Student: The target is a NUDIX family hydrolase from Lachnospiraceae: MLIAERIRGRRKTMSEQIKRVNRELKFKGTIIDFYQDTMEINGDHTVVWDFIKHKGAAAVVPVTEDGKILMVRQYRNALERYTLEIPAGALDEEGEPGFKCAARELEEETGYKSEELEWLITLRTTVAFCNEKIEVYVAKNLIPSNSI

The starting minibinder is: MSIKEKILAVLQALFEGDEDIEVYIDEDDEIVLYTDAEDVEDAKSAASIVIAALFAQLLGLMSSSDYFDFEDDDDDEDKDTINRAQDALKKLS

Here is the predicted structure of the unmutated complex.
């Protein structure tokens, strides 16, 4: 199966010339900004595509001294249930270093800190309509936040 | 096999047969979860579990789900995802 056939947010094409000629903010939400992009196809017609702008996010795998992984239960309204997830959260500002966000979210969600965060992978999770990027780190040698 | 390639392979196996979800590495060497809007949160939840399960395997915990303390009210979908991820990781070794 060709990638172009699997990308649902786009028309199937192997060689189309696609140019964004305008991006208009349509709604500024609490956690997302919704845009509509005017796209020019092969210089002969235009279409409108939805776009959600995201600041980015970071996540962290917290490893305990005895080799266990700390997880959190997060209510996900879109699923109407709690999910089991590694600690994660959005960047406070566009351009914030991912390791700083990962460290903050670790402390806020688990009560632990770490000075040993190491980048693991980067995920793109919603590319059909969103620019979200999630940097995933591993945290070792966890220290309780209020131990001093 | 690199840790990124293992994560990719497990996610692809987990979503095998789901026409709405695709997992691949892009030209920037980043893992992409391609989904439509209604599947994105399920895909992100599964990825979180796969990443945790992979690290449990690397730490020598690969034969057990005991590194996740399940409670009676935990969702069966999360437990199934963990078991399937562990099975896929075993096939890679």
């Amino acid at each position: 199966m060709l990638i172009a056939e699997r990308i649902r947010g786009r028309r199937k094409t192997m060689s189309e010339q696609i140019k964004r000629v305008n991006r208009e903010l349509k709604f500024k939400g609490t956690i997302i900004d919704f845009y509509q992009d005017t796209m020019e196809i092969n210089g002969d017609h235009t279409v409108v595509w939805d776009f959600i702008k995201h600041k980015g996010a970071a996540a962290v795998v917290p490893v305990t001294e005895d080799g266990k992984i700390l997880m959190v239960r997060q209510y996900r309204n879109a699923l109407e249930r709690y999910t089991l997830e590694i600690p994660a959260g959005a960047l406070d500002e566009e351009g914030e270093p991912g390791f700083k966000c990962a460290a903050r979210e670790l402390e806020e969600e688990t009560g632990y800190k770490s000075e040993e965060l190491e980048w693991l992978i980067t995920l793109r999770t919603t590319v059909a309509f969103c620019n979200e990027k999630i940097e995933v780190y591993v945290a070792k040698n966890l220290i309780p936040s209020n131990s001093i | 096999m690199s840790i990124k390639e293992k994560i990719l392979a497990v996610l692809q196996a987990l979503f095998e047969g789901d026409e709405d979800i695709e997992v691949y590495i892009d030209e920037d060497d980043e893992i992409v979860l391609y989904t439509d809007a209604e599947d994105v949160e399920d895909a992100k939840s599964a990825a979180s579990i796969v990443i945790a399960a992979l690290f449990a395997q690397l730490l020598g915990l690969m034969s057990s789900s005991d590194y996740f303390d399940f409670e009676d009210d935990d969702d069966d979908e999360d437990k199934d995802t963990i078991n399937r991820a562990q099975d896929a990781l075993k096939k890679l070794s």

How does it sit?

Tutor: All structures and binding outcomes here are computed, not measured. The binder's second strand pairs with target Thr122 and Arg124 through backbone hydrogen bonds. Its second helix sets Ile51 and Phe55 against hydrophobic target strands, and an acidic stretch meets target Arg73 and Arg81. Residues are the binder's unless we call them the target's.

Student: Glu22 has no steady target contact, while Val40, in the second helix, rests on target Thr126. How would E22G+V40H change the interaction?

Tutor: It is predicted to weaken it, so the starting design stays. The candidate has no reliable modelled pose. Histidine may be too bulky there, or glycine may loosen the first strand.

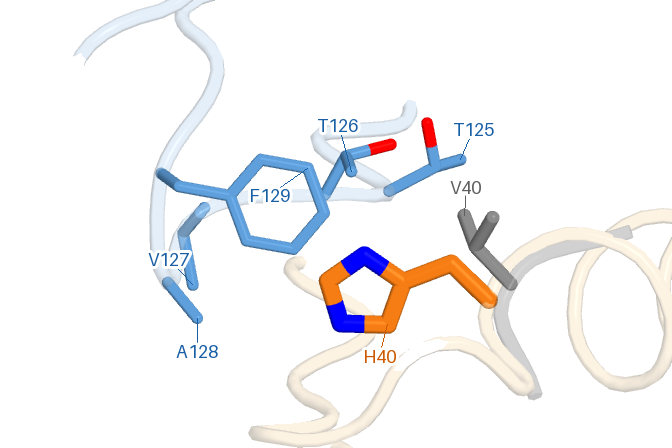
V40H beside target Thr125 to Phe129, with the old side chain gray, the new one orange and target residues blue. Dashes in these pictures mark polar contacts in a single prediction; some don't hold up in repeat predictions, and the text doesn't count them.

Student: Second-helix Asp42 touches target Leu79, and both it and third-helix Glu77 form salt bridges with target Arg81. After D42E+E77A, how well does the design bind?

Tutor: Better, by prediction, and it becomes the current lead. Glu42 only grazes target Leu79, and Ala77 target Arg81. Elsewhere, Glu30 pairs with target Lys133 and Val40 reaches target Phe129. Perhaps more acids surrounded that arginine than it could use.

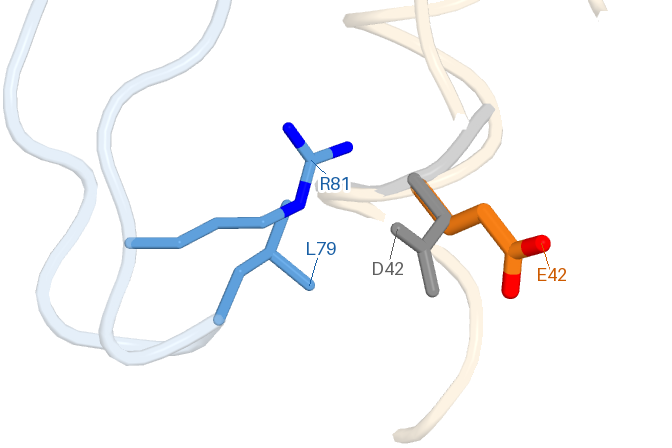
D42E with target Leu79 and Arg81.

Student: Thr35, on the second strand, brushes target Thr125, Ala128 and Phe129. Is T35A a gain or a loss?

Tutor: A predicted gain, and it carries forward. Ala35 just skims target Ala128, and Val40 loses its packing against target Phe129, so the contacts don't explain the benefit.

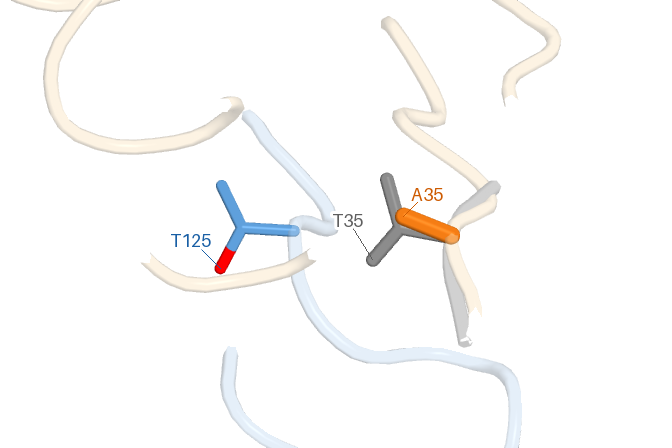
T35A with target Thr125.

Student: Loop residue Asp75 lies against target Arg81 in a salt bridge. Is D75F predicted to improve on the current lead?

Tutor: No, they are roughly equal, and the lead stays. Phe75 lies against target Arg73, Tyr82, Thr83 and Leu84. That packing plausibly makes up for the lost charge pair.

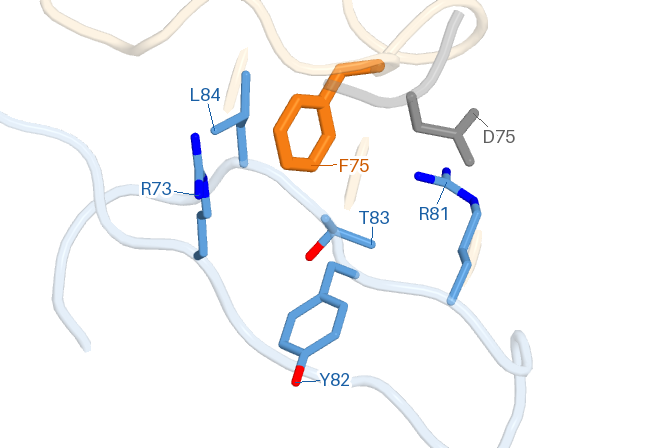
D75F with target Arg73 and Arg81 to Leu84.

Student: Glu71, in the same loop, is in faint contact with target Arg73. Does E71V improve the fit?

Tutor: No, modelled binding worsens, so it is dropped. Val71 only brushes target Met71 and Arg73. Contacts appear elsewhere, including with target Ile69, but Asp78 loses its salt bridge to target Arg81 and Ile51 leaves target Val136. Valine may shift the loop unfavorably.

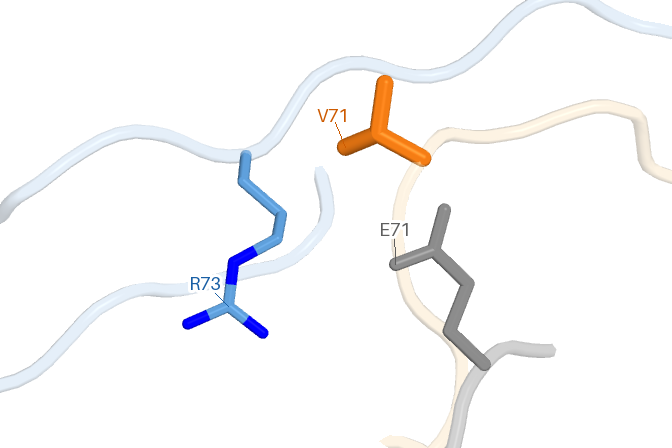
E71V near target Arg73, with the old binder laid onto the new pose.

Student: First-strand Tyr24 has no lasting target contact, and Asp75 still pairs with target Arg81. What would Y24N+D75A do to the interaction?

Tutor: The prediction is weaker binding, so neither stays. Ala75 merely grazes target Arg73, and salt bridges from Glu30 to target Lys133 and Asp74 to target Arg73 disappear. Unlike phenylalanine, alanine may offer too little in exchange for the charge, though Asn24 could share the blame.

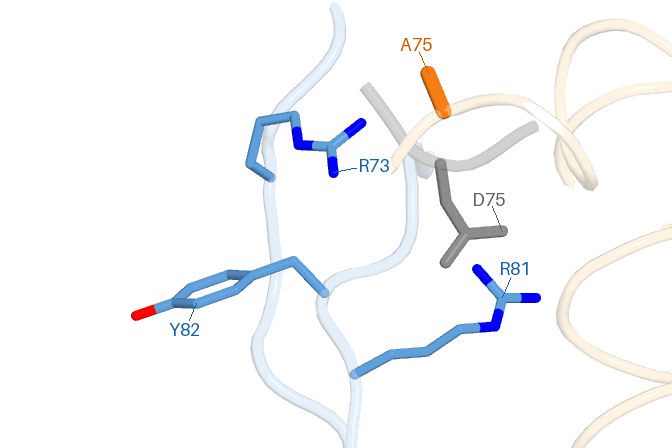
D75A with target Arg73, Arg81 and Tyr82.

Student: On the pairing strand, Glu30 touches target Thr122 and bridges to target Arg124 and Lys133. Leu33 bonds backbone to backbone with target Arg124 and rests on target Thr125. How well does E30D+L33I bind?

Tutor: It is expected to bind better, and takes the lead. Asp30 lies against target Thr122 and Arg124 without those salt bridges, Ile33 keeps leucine's contacts, and Val40 regains target Phe129. Isoleucine favors strands and may steady the pairing, but neither substitution is tested alone.

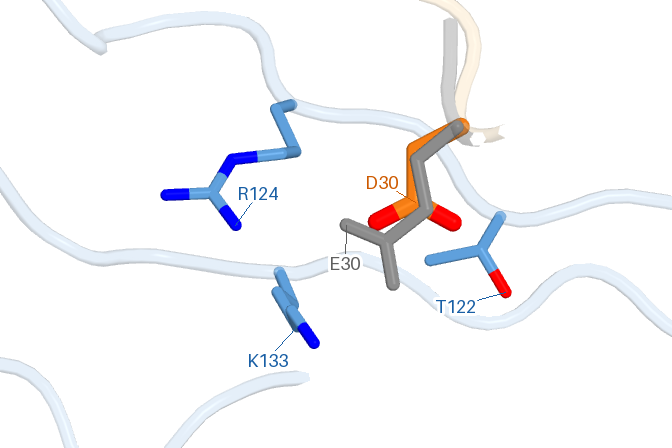
E30D with target Thr122, Arg124 and Lys133.

Student: Ile51 nestles against target Ile121 and Val136. Is I51Y a gain or a loss for binding?

Tutor: A large predicted loss, so isoleucine remains. Tyr51 keeps both partners and adds target Leu123, but Lys4 loses target Ile121 and Leu61 loses target Gly67. A big ring with a polar hydroxyl probably fits this greasy patch poorly and displaces other parts of the binder.

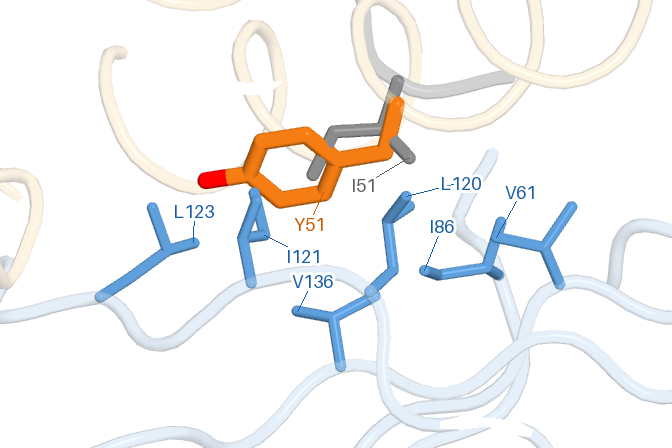
I51Y with target residues including Ile121, Leu123 and Val136.

Student: Second-strand Tyr34 touches target Met1, Val127 and Ala128, and second-helix Glu41 touches target Ala78 and Leu79. Is Y34D+E41A predicted to beat the current lead?

Tutor: Yes, it is an improvement, and both carry forward. Asp34 keeps only target Val127, and Ala41 only target Leu79. Asp73 gains a backbone hydrogen bond to target Arg73, and Leu59 meets target Gly67. Smaller side chains may let the binder settle differently, though their separate effects are unknown.

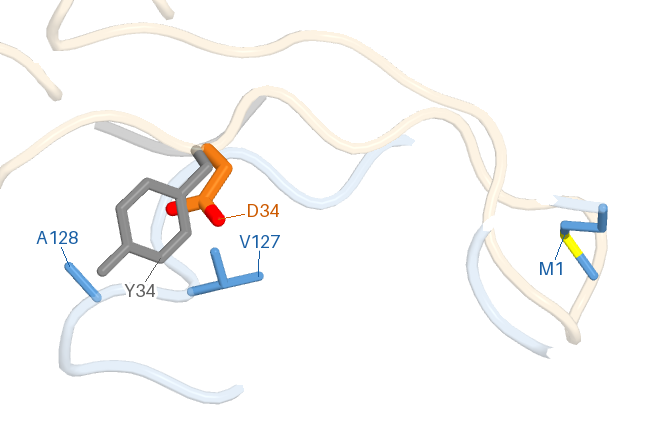
Y34D with target Met1, Val127 and Ala128.

Student: Second-helix Ile49 scarcely reaches target Leu84, and Ala77 scarcely reaches target Arg81. Does I49W+A77Q improve complementarity?

Tutor: No, computed binding worsens, and the lead holds. Trp49 presses on target Met71 and Leu84, hydrogen bonding to the latter's backbone, and Gln77 rests on target Arg81. Leu59 loses target Gly67. The added contacts don't explain the decline, although the extra bulk may bring strain.

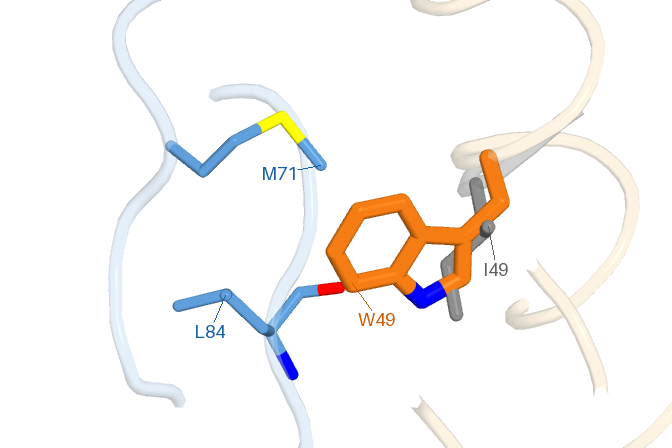
I49W with target Met71 and Leu84.

Student: Ala52, in the second helix, sits on target Met71. How would A52G change the interaction?

Tutor: It is predicted to strengthen it, giving a new lead. Gly52 lightly touches target Ile69, Met71 and Ile86. Ile51 and Leu59 lose some packing, while Asp34 and Asp36 gain salt bridges with target Arg8. Glycine usually costs helix stability, but removing the methyl may let this helix sit more favorably.

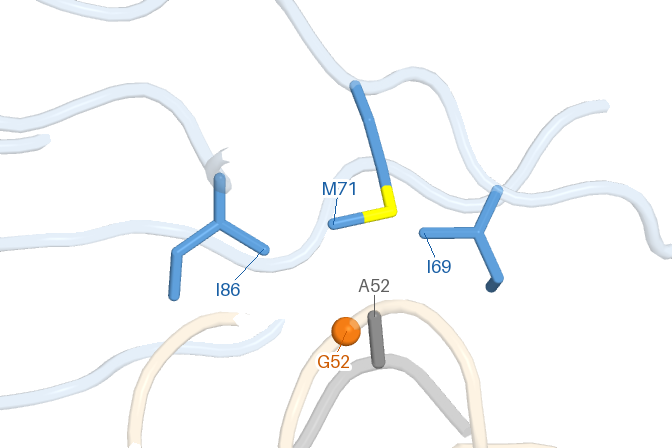
A52G with target Ile69, Met71 and Ile86.

Student: Ala37 begins that helix against target Phe129, and loop residue Asp72 has no steady partner. After A37P+D72S, how well does the design bind?

Tutor: About as well as before, by prediction, so neither is kept. Pro37 touches target Ala128 and Phe129, Ser72 stays unengaged, and Asp36 loses its packing against target Arg8. Proline is often tolerated at a helix's start, which may apply here.

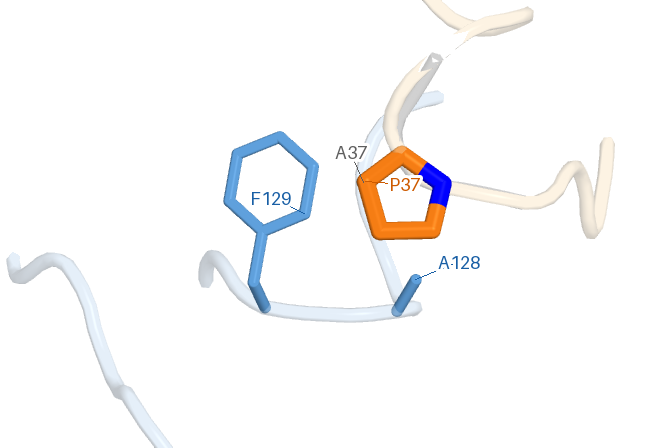
A37P with target Ala128 and Phe129.

Student: Loop residue Leu61 now lacks a steady contact, while Asp75 pairs with target Arg81. Is L61K+D75F a gain or a loss?

Tutor: Seemingly neither: the prediction is a wash, leaving the lead unchanged. Lys61 finds no partner, and Phe75 again covers target Arg73 and Tyr82 to Leu84. Phe70 gains target Leu84, while Asp73 loses its salt bridge to target Arg73. Packing again appears to offset lost charge pairing.

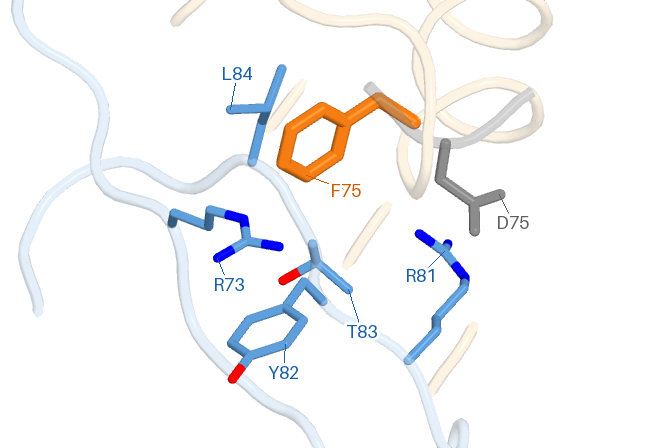
D75F beside target Arg73, Arg81, Tyr82, Thr83 and Leu84.

Student: Neither Glu19, in a loop, nor Tyr24 steadily touches the target. Is E19G+Y24K predicted to improve on the current lead?

Tutor: No, it is roughly equal and is set aside. Neither new residue engages the target. Asp34 and Asp36 lose their salt bridges to target Arg8, which suggests those pairs are dispensable.

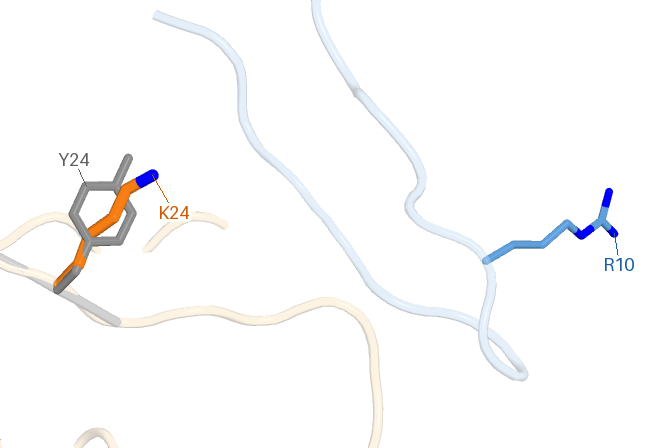
Y24K with target Arg10.

Student: Loop residue Asp36 leans on target Arg8 and pairs with its charge. Does D36W improve the fit?

Tutor: No, expected binding is about the same, so aspartate stays. Trp36 rests on target Ile3 and Arg6 instead, perhaps exchanging one modest contact for another.

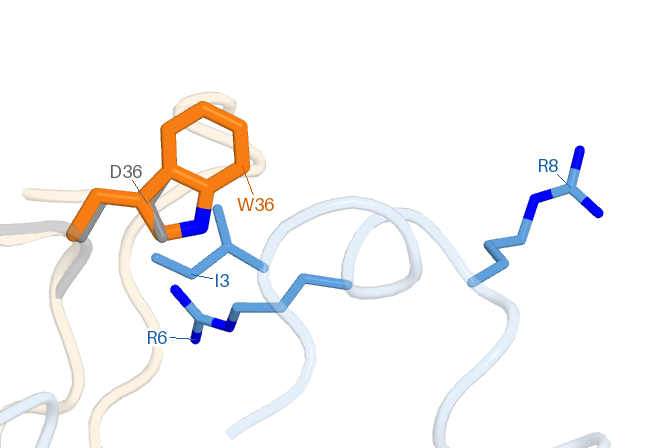
D36W with target Ile3, Arg6 and Arg8.

Student: Ile51 now touches target Ile121 and Leu123. Third-helix Asp78 bridges to target Arg81 and hydrogen bonds to the backbone of target Leu84. How would I51F+D78N change the interaction?

Tutor: It is predicted to weaken it, so the lead stands. Phe51 adds target Leu120. Asn78 hydrogen bonds to target Arg81 and the backbone of target Tyr82, and touches target Leu84. Its salt bridge is gone, as are those of Asp75 and Asp36. Given the tyrosine result, a ring may be too large at position 51, but the lost charge could also matter.

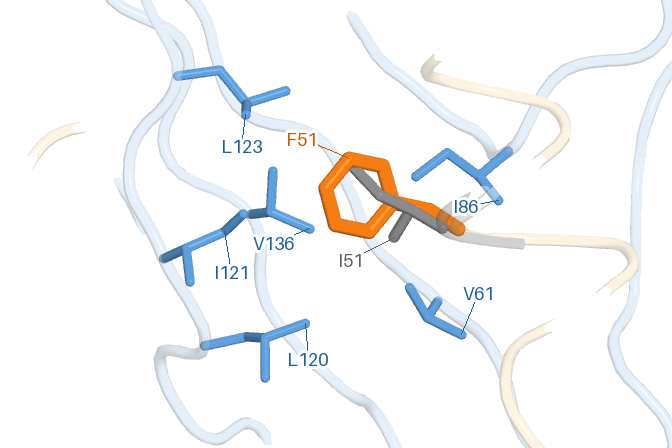
I51F with target residues including Leu120, Ile121 and Leu123.

Student: Which design comes out best overall?

Tutor: The one carrying E30D+L33I+Y34D+T35A+E41A+D42E+A52G+E77A. It has a confidently modelled interface and is predicted to bind far better than the start: MSIKEKILAVLQALFEGDEDIEVYIDEDDDIVIDADAEDVAEAKSAASIVIGALFAQLLGLMSSSDYFDFEDDDDDADKDTINRAQDALKKLS

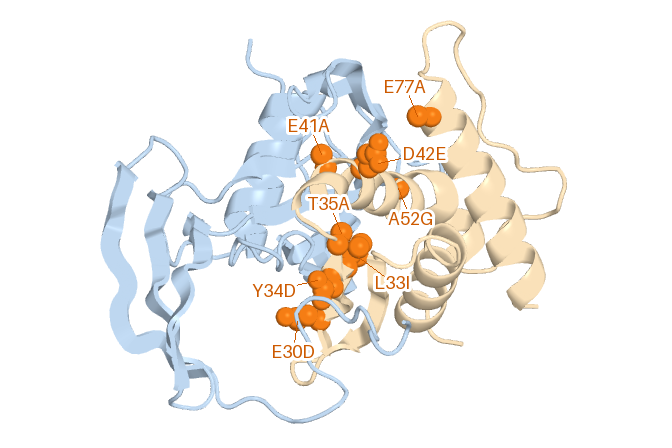
The final complex, with the target pale blue, the binder pale orange and side chains that differ from the start as orange spheres.

Student: So what does this target want from a binder?

Tutor: The predictions favor a strand whose backbone pairs with target Thr122 and Arg124, carrying branched hydrophobic side chains at positions 31 to 33. Beside it, a helix places Val40 on target Thr126 and Phe129, Ile51 on target Ile121 and Leu123, and Phe55 among target Val61, Val63, Ile69, Leu120 and Val138. Lys44 pairs with target Glu132, and Ser48 bonds to the backbone of target Ile86, though these two and Phe55 are never varied.

They also favor small residues at 35 and 52, each supported by a single substitution, and acids at 73, 75 and 78 facing target Arg73 and Arg81. Phenylalanine serves about equally well at 75.

They disfavor tyrosine at 51 most strongly, and also valine at 71. With less certainty, since these come in pairs, they argue against histidine at 40, tryptophan at 49, phenylalanine at 51, alanine at 75 and asparagine at 78. Along the second helix, compact side chains generally fare better than bulky replacements, even ones that touch more of the target.